A phenylalanine set between two cysteines on a loop is the landmark of this site on cytochrome c oxidase subunit II from Betaproteobacteria. Facing it is a 78-residue minibinder of strands and helices. Every structure and outcome here comes from computation, with no laboratory measurement of binding.

Target sequence, possibly a single domain: MRRIRGGIALLGLLAGLCGGFGPAQDAVKSADKGADKEKVIKIVAQRFKYTPNEIVLKTGPPVVLEITALDFMHGFKVPDLNLRVDLPPGKPTRLRLTPEKAGVYDFLCDNFCGSGHEEMNGRIIVRD

Starting binder: GRLRLIGRLIFRIGNRIYYQEAYRDNDTGRHRYYLYYFDARSGRYRYLTMREYRRMSRRDRRLMDRQFDEFYRRAERL

Co-folded model of the target and the binder:
Amino acid sequence: MRRIRGGIALLGLLAGLCGGFGPAQDAVKSADKGADKEKVIKIVAQRFKYTPNEIVLKTGPPVVLEITALDFMHGFKVPDLNLRVDLPPGKPTRLRLTPEKAGVYDFLCDNFCGSGHEEMNGRIIVRD
Amino acid sequence: GRLRLIGRLIFRIGNRIYYQEAYRDNDTGRHRYYLYYFDARSGRYRYLTMREYRRMSRRDRRLMDRQFDEFYRRAERL
């Protein structure tokens, strides 16, 4: 279930009614602002792919995934790490993670984005 | 970027009314797309999740795929 959480569009701007509900959900909700010292891995999400779709990490150091959706409100879900964020289009979403155990962790888009949605996935490979 | 609405459709599949929108980001020239419905139970607009989509009948999924992809393709040409 995807809900749009607080900070949404009830700012009461009557003059701002040129758009529908969708752009109001692009309001600033970054997952993590404080990753200045950590490795940043940039990922682009668009129908129907993440680029890159394979990310290699080592156990230990935290990293920040900086994920930019170009075209649609995509999801980024990593079931085996119990991680999930929305990817509002137009601005990066930052997700901090600390890889603790070697393994292969699949990720996928869990918002409907069209008939090719089954192809929108990738994996995080964590090595010792 | 500054968004300009370039397309909007309202359509019904099953018991749910969907809103589909396309915007042009005038700063980048890229388009942004939205598909949502109003959930009367929560009083909130919601995006269609894959879980919800998979629960639709096969007929309704085909209609959604056709409607969504056609709108997207047309809007991409603008």
């Amino acid at each position: 279930m995807r809900r749009i959480r607080g900070g949404i569009a009830l700012l009461g701007l009557l003059a701002g009614l040129c758009g529908g509900f969708g752009p109001a959900q692009d309001a600033v909700k970054s997952a993590d602002k404080g990753a200045d010292k950590e490795k940043v891995i940039k990922i682009v999400a668009q129908r129907f792919k993440y680029t890159p779709n394979e990310i290699v990490l080592k156990t230990g150091p935290p990293v920040v995934l900086e994920i930019t959706a170009l075209d649609f409100m995509h999801g980024f879900k990593v079931p085996d790490l119990n991680l999930r964020v929305d990817l509002p289009p137009g601005k990066p979403t930052r997700l901090r993670l600390t890889p603790e155990k070697a393994g292969v962790y699949d990720f996928l888009c869990d918002n409907f984005c069209g008939s090719g949605h089954e192809e929108m996935n990738g994996r995080i490979i964590v090595r010792d | 970027g500054r968004l300009r609405l370039i397309g909007r459709l309202i359509f019904r599949i099953g018991n749910r009314i969907y809103y589909q929108e396309a915007y042009r980001d005038n700063d980048t020239g890229r388009h942004r797309y939205y598909l949502y419905y109003f959930d009367a139970r929560s009083g909130r607009y919601r995006y269609l999740t894959m879980r919800e989509y998979r629960r639709m009948s096969r007929r309704d999924r085909r209609l959604m795929d056709r409607q969504f992809d056609e709108f997207y393709r047309r809007a991409e040409r603008l």

The landmark is target F112, and at the start binder L35, L48, M50, Y53, M64 and F68 gather around it. Each round makes swaps in the working design, the best binder so far, and compares the result with it.

## Round 1: Strand 4

Q: What does R46->E do?

A: It scores level with the working design and is set aside. R46 only grazes target F21, and glutamate finds no lasting partner. The binder shifts, losing contacts with target G20 and D26 at no apparent cost.

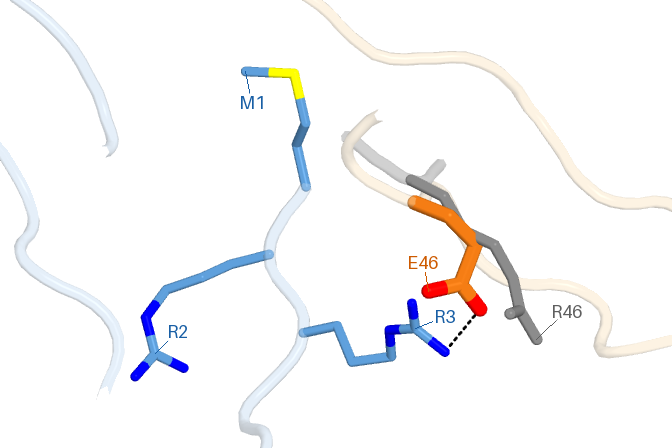
R46->E near target M1, R2 and R3, with the old side chain gray, the new one orange and the target blue. The close-ups each come from a single predicted structure, whose polar contacts are dashed; the description keeps to bonds found in a majority of the models.

## Round 2: Strand 4 and the next loop

Q: How do Y47->R and L48->I fare together?

A: The pair scores below the working design. Y47 lies against target Q25 and M73; arginine instead forms a salt bridge with target D86 and a hydrogen bond to N111, but approaches the like-charged R84. I48 keeps leucine's packing and backbone hydrogen bond with target F112. Repulsion or lost aromatic packing may be responsible, though neither swap is tested alone.

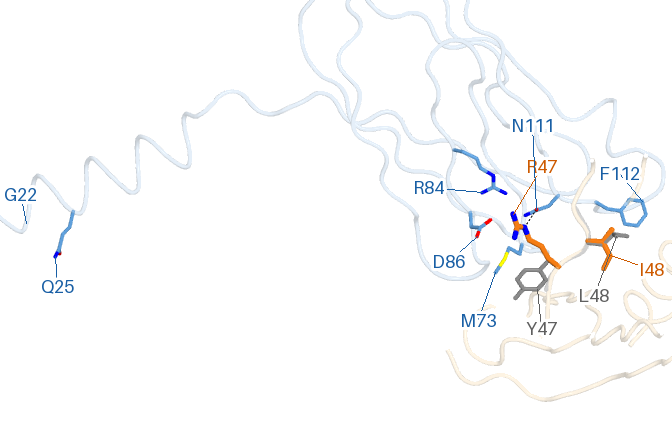
Y47->R and L48->I with target Q25, M73, R84, D86, N111 and F112.

## Round 3: Helix 1

Q: What follows from Y53->P?

A: The variant scores far below the working design, and cannot be placed reliably on the target. Proline removes a ring that rests on target F112, and it has no backbone NH to bond within a helix. Either could disrupt this part of the interface.

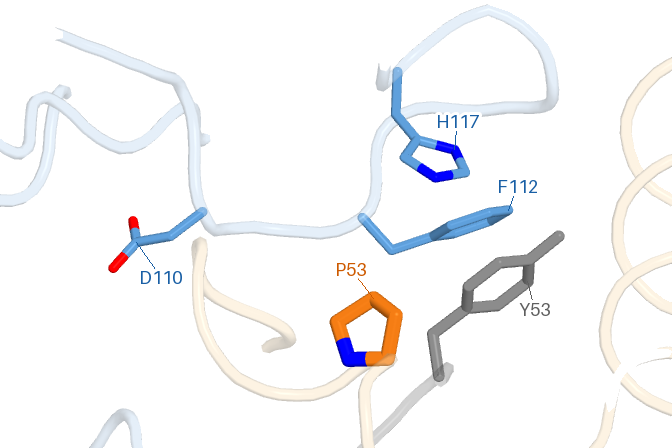
Y53->P, laid onto the earlier pose, with target D110, F112 and H117.

## Round 4: Strand 1

Q: What happens with L3->V?

A: The score is about the same, so L3 stays. The shorter valine loses touch with target P23, while binder Y34 picks up target M73. Contacts with target G20 and D26 disappear again, which suggests they contribute little.

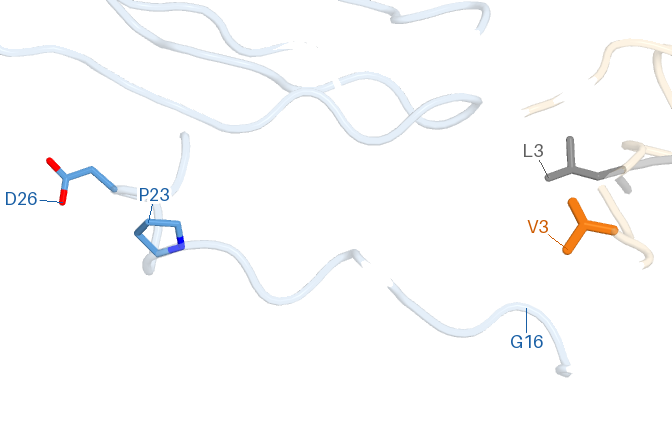
L3->V with target G16, P23 and D26.

## Round 5: Helix 1

Q: What about M50->L with Y53->V?

A: This scores below the working design, and its placement is uncertain. In the working design, M50 bonds backbone to backbone with target D110 and nestles against N111, F112 and H117, while Y53 also covers F112. Branched replacements may fit this loop less well, but their effects cannot be separated.

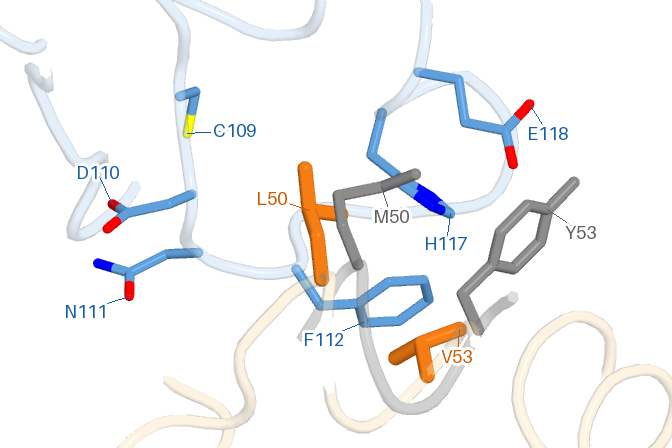
M50->L and Y53->V with target D110, N111, F112 and H117.

## Round 6: Strand 3 and helix 2

Q: Where do R32->K and D65->H leave the design?

A: Together they score below the working design. Lysine lies along target P89 and G90, giving up arginine's salt bridge to D26 and hydrogen bond to the P89 backbone. D65 touches target S115; histidine adds a hydrogen bond there and reaches F112. With gains and losses mixed, the cause is unclear.

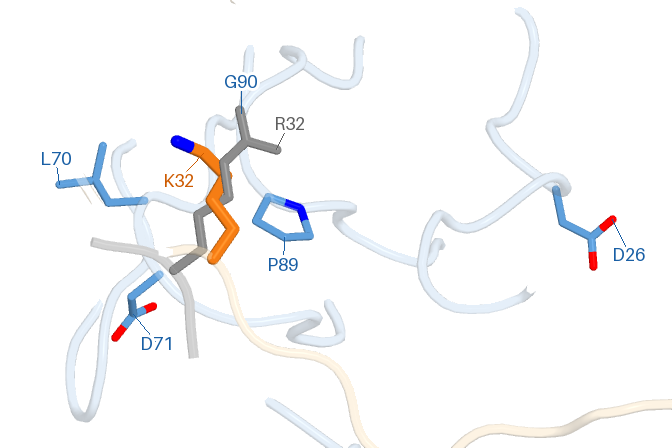
R32->K with target D26, P89 and G90.

## Round 7: Strands 1 and 3

Q: What comes of R4->E and R32->L?

A: The pair scores above the working design, and both swaps are kept. Position 4 has no stable target contact before or after. Leucine, like lysine, gives up the D26 salt bridge and lies on target P89 and G90. An uncharged side chain may suit that nonpolar surface, although the charge reversal at position 4 could also contribute.

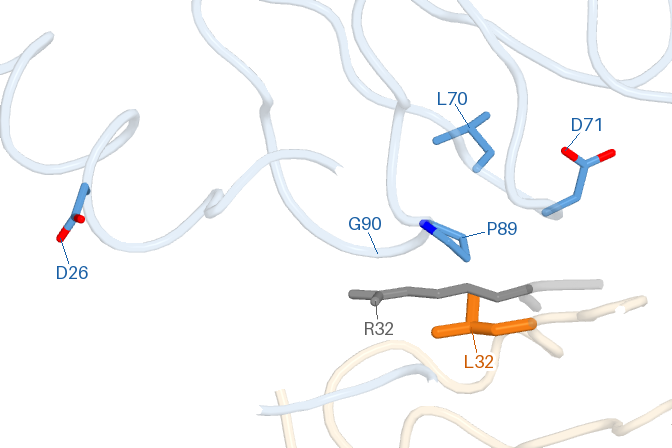
R32->L with target D26, P89 and G90.

## Round 8: Strand 2

Q: How does E21->F fare?

A: It scores below the new working design. Binder position 21 now sits clear of the target with either side chain. The pose moves, but the contacts offer no explanation.

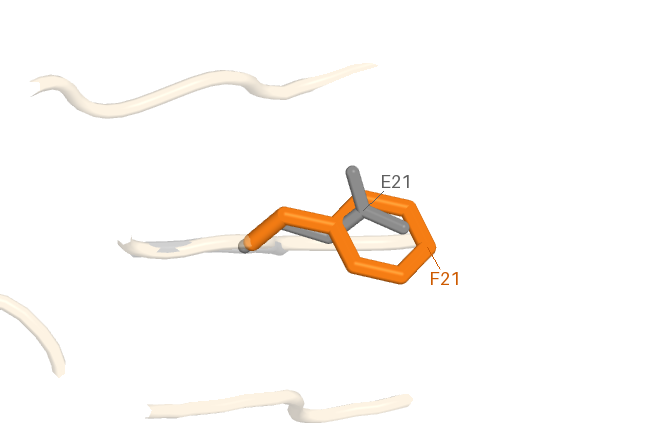
E21->F, with the old binder laid onto the new pose and no target residue near enough to draw.

## Round 9: Strand 3

Q: What does L32->Y do?

A: Tyrosine scores above leucine and joins the working design. It retains target P89 and G90 and extends to L70, probably because a broad ring covers more of this nonpolar patch. As the binder resettles, its Y33 gains a backbone hydrogen bond with target M73, and its Y47 meets target D86.

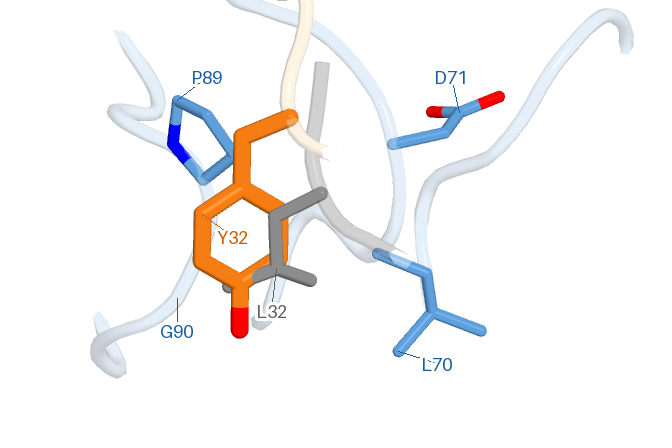
L32->Y with target L70, P89 and G90.

## Round 10: The N terminus and strand 1

Q: What happens with G1->D and R8->F?

A: The result is roughly a tie, and neither is kept. Position 1 stays off the target, and position 8 loses its contact with target I4, which seems dispensable.

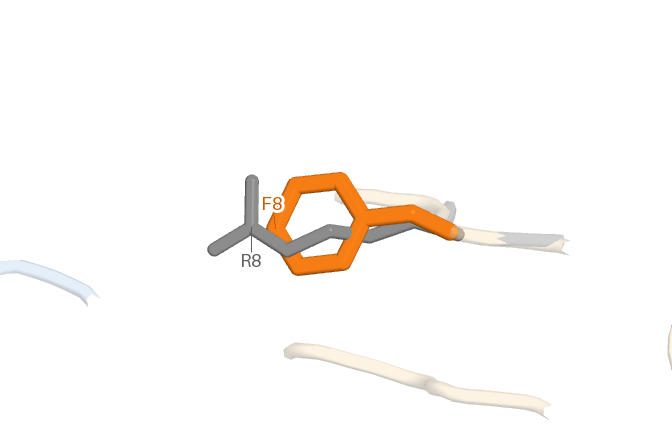
R8->F, with the old binder laid onto the new pose and no target residue close enough to show.

## Round 11: Strand 3 and helix 2

Q: How do Y32->R and F68->V compare?

A: They score below the working design. Arginine regains its hydrogen bond to the target P89 backbone but loses L70 and G90. F68 spans target F72, F112, C113 and G114, whereas valine reaches only F112. Binder Y72 picks up target C113, but the Y33 bond to M73 is lost. Rounds 7 and 9 suggest that arginine accounts for part of the drop, leaving valine's share uncertain.

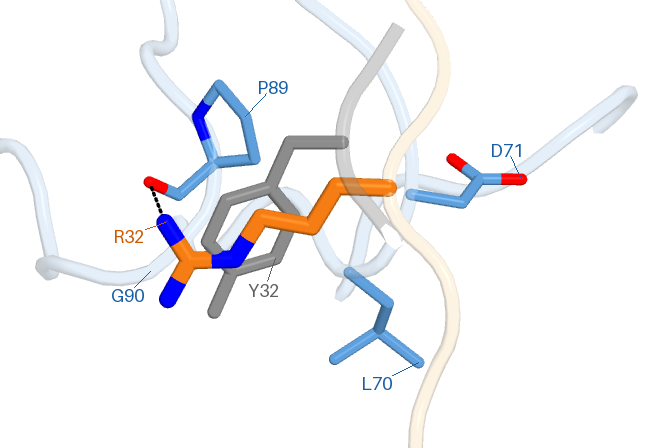
Y32->R with target L70, P89 and G90.

## Round 12: Helix 2

Q: What follows from D69->L?

A: The score hardly moves, and D69 remains. Leucine cannot make aspartate's hydrogen bond to target S115 and finds no other partner. That bond appears to be optional.

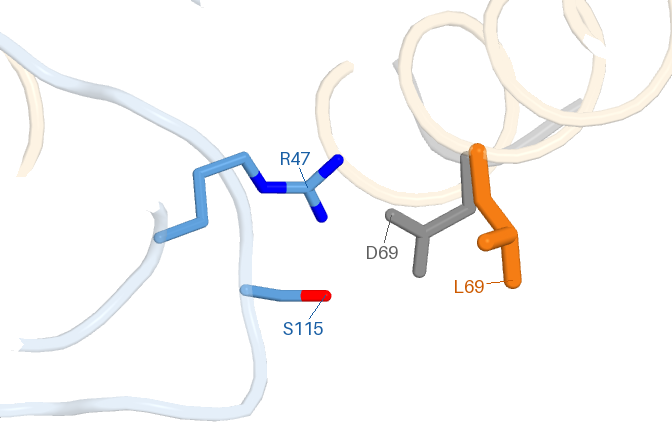
D69->L with target R47 and S115.

## Round 13: The loop before helix 1

Q: What about L48->F?

A: This swap scores above the working design and is carried forward. Both residues press against target F112 and share a backbone hydrogen bond with it. The partner is unchanged, so the gain may come from closer packing between aromatic rings or from the accompanying shift in pose.

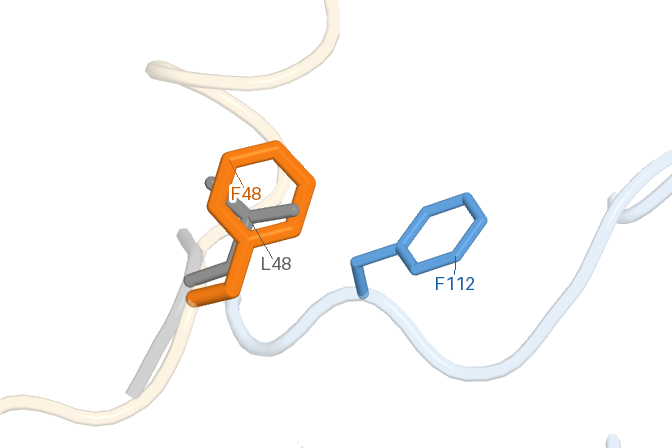
L48->F beside target F112, with the old binder laid onto the new pose.

## Round 14: Strands 1 and 3

Q: What comes of G7->L and Y33->F?

A: They score on a par with the working design, which stands. Position 7 remains out of contact. F33 preserves the backbone hydrogen bonds with target D71 and M73 and the packing on F72, none of which should need tyrosine's hydroxyl.

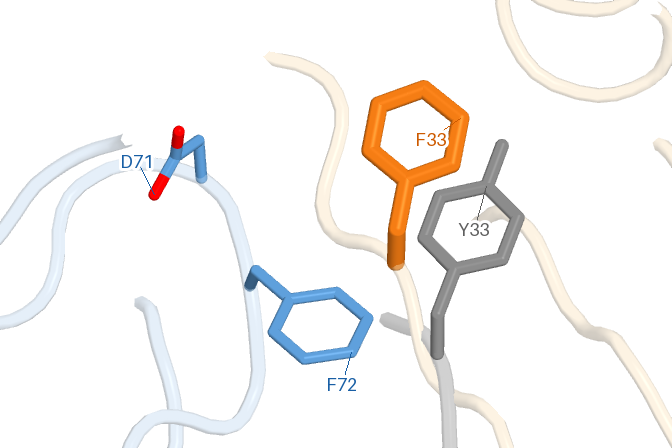
Y33->F with target D71 and F72.

## Round 15: Strand 3 and the next loop

Q: How do Y36->F and A40->P fare?

A: No clear difference emerges, and neither is adopted. Y36 rests on target F21, while F36 merely brushes target L14. Position 40 has no steady partner either way, and this loop seems to tolerate proline.

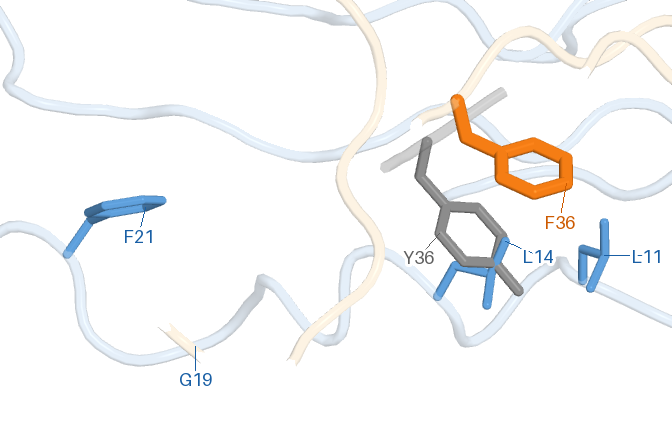
Y36->F with target L11, L14, G19 and F21.

## Round 16: Strand 3

Q: What happens when H31->K accompanies Y36->F?

A: The variant scores about even, leaving the working design unchanged. Histidine and lysine both only skim target L70 and D71. F36 trades target F21 for I4, and binder D65 slips off target S115. The ring at 36 seems free to change partners.

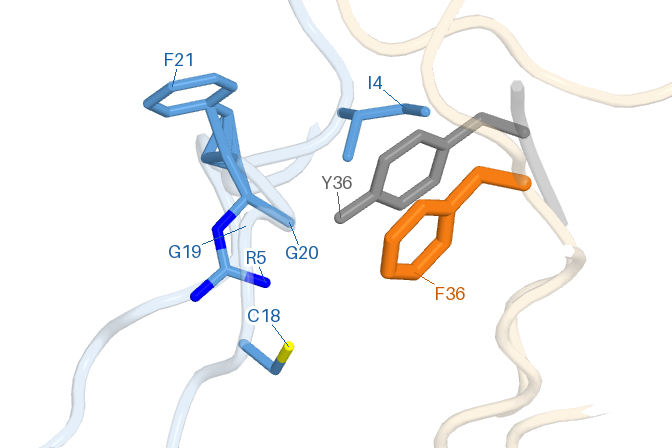
Y36->F with target I4, G20 and F21.

## What the target wants

The best design is the one from round 13, carrying R4->E, R32->Y and L48->F. It scores far above the start, and its interface is predicted with confidence.

Final binder: GRLELIGRLIFRIGNRIYYQEAYRDNDTGRHYYYLYYFDARSGRYRYFTMREYRRMSRRDRRLMDRQFDEFYRRAERL

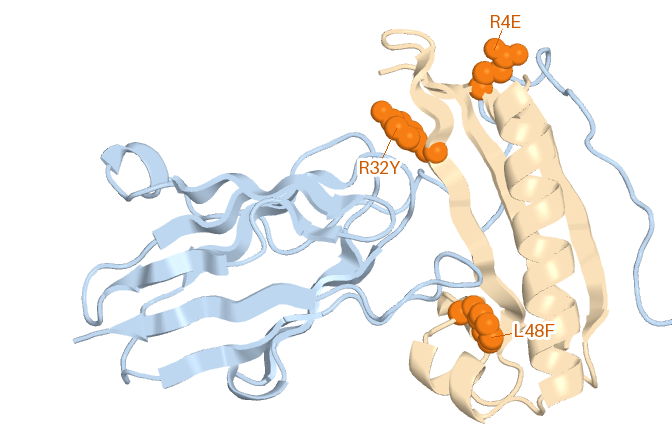
The final complex, with the target pale blue, the binder pale orange and the changed side chains as orange spheres.

The predictions favor a hydrophobic enclosure around target F112, built from binder L35, F48, M50, Y53, M64 and F68. Phenylalanine is preferred to leucine at 48, and the backbones of 48 and 50 pair with target F112 and D110.

They also favor tyrosine at binder 32, across target L70, P89 and G90. Next door, either tyrosine or phenylalanine at 33 can rest on target F72 while its backbone pairs with D71 and M73. Binder Y34 and Y47 extend the aromatic cover over target M73.

Contacts with target G20, D26 and S115 appear expendable. The clearest thing to avoid is proline at binder 53, and phenylalanine at 21 also lowers predicted binding. Positive charge at 32 or 47, and replacing Y53 or F68 with valine, look unfavorable too, though that evidence comes from paired swaps.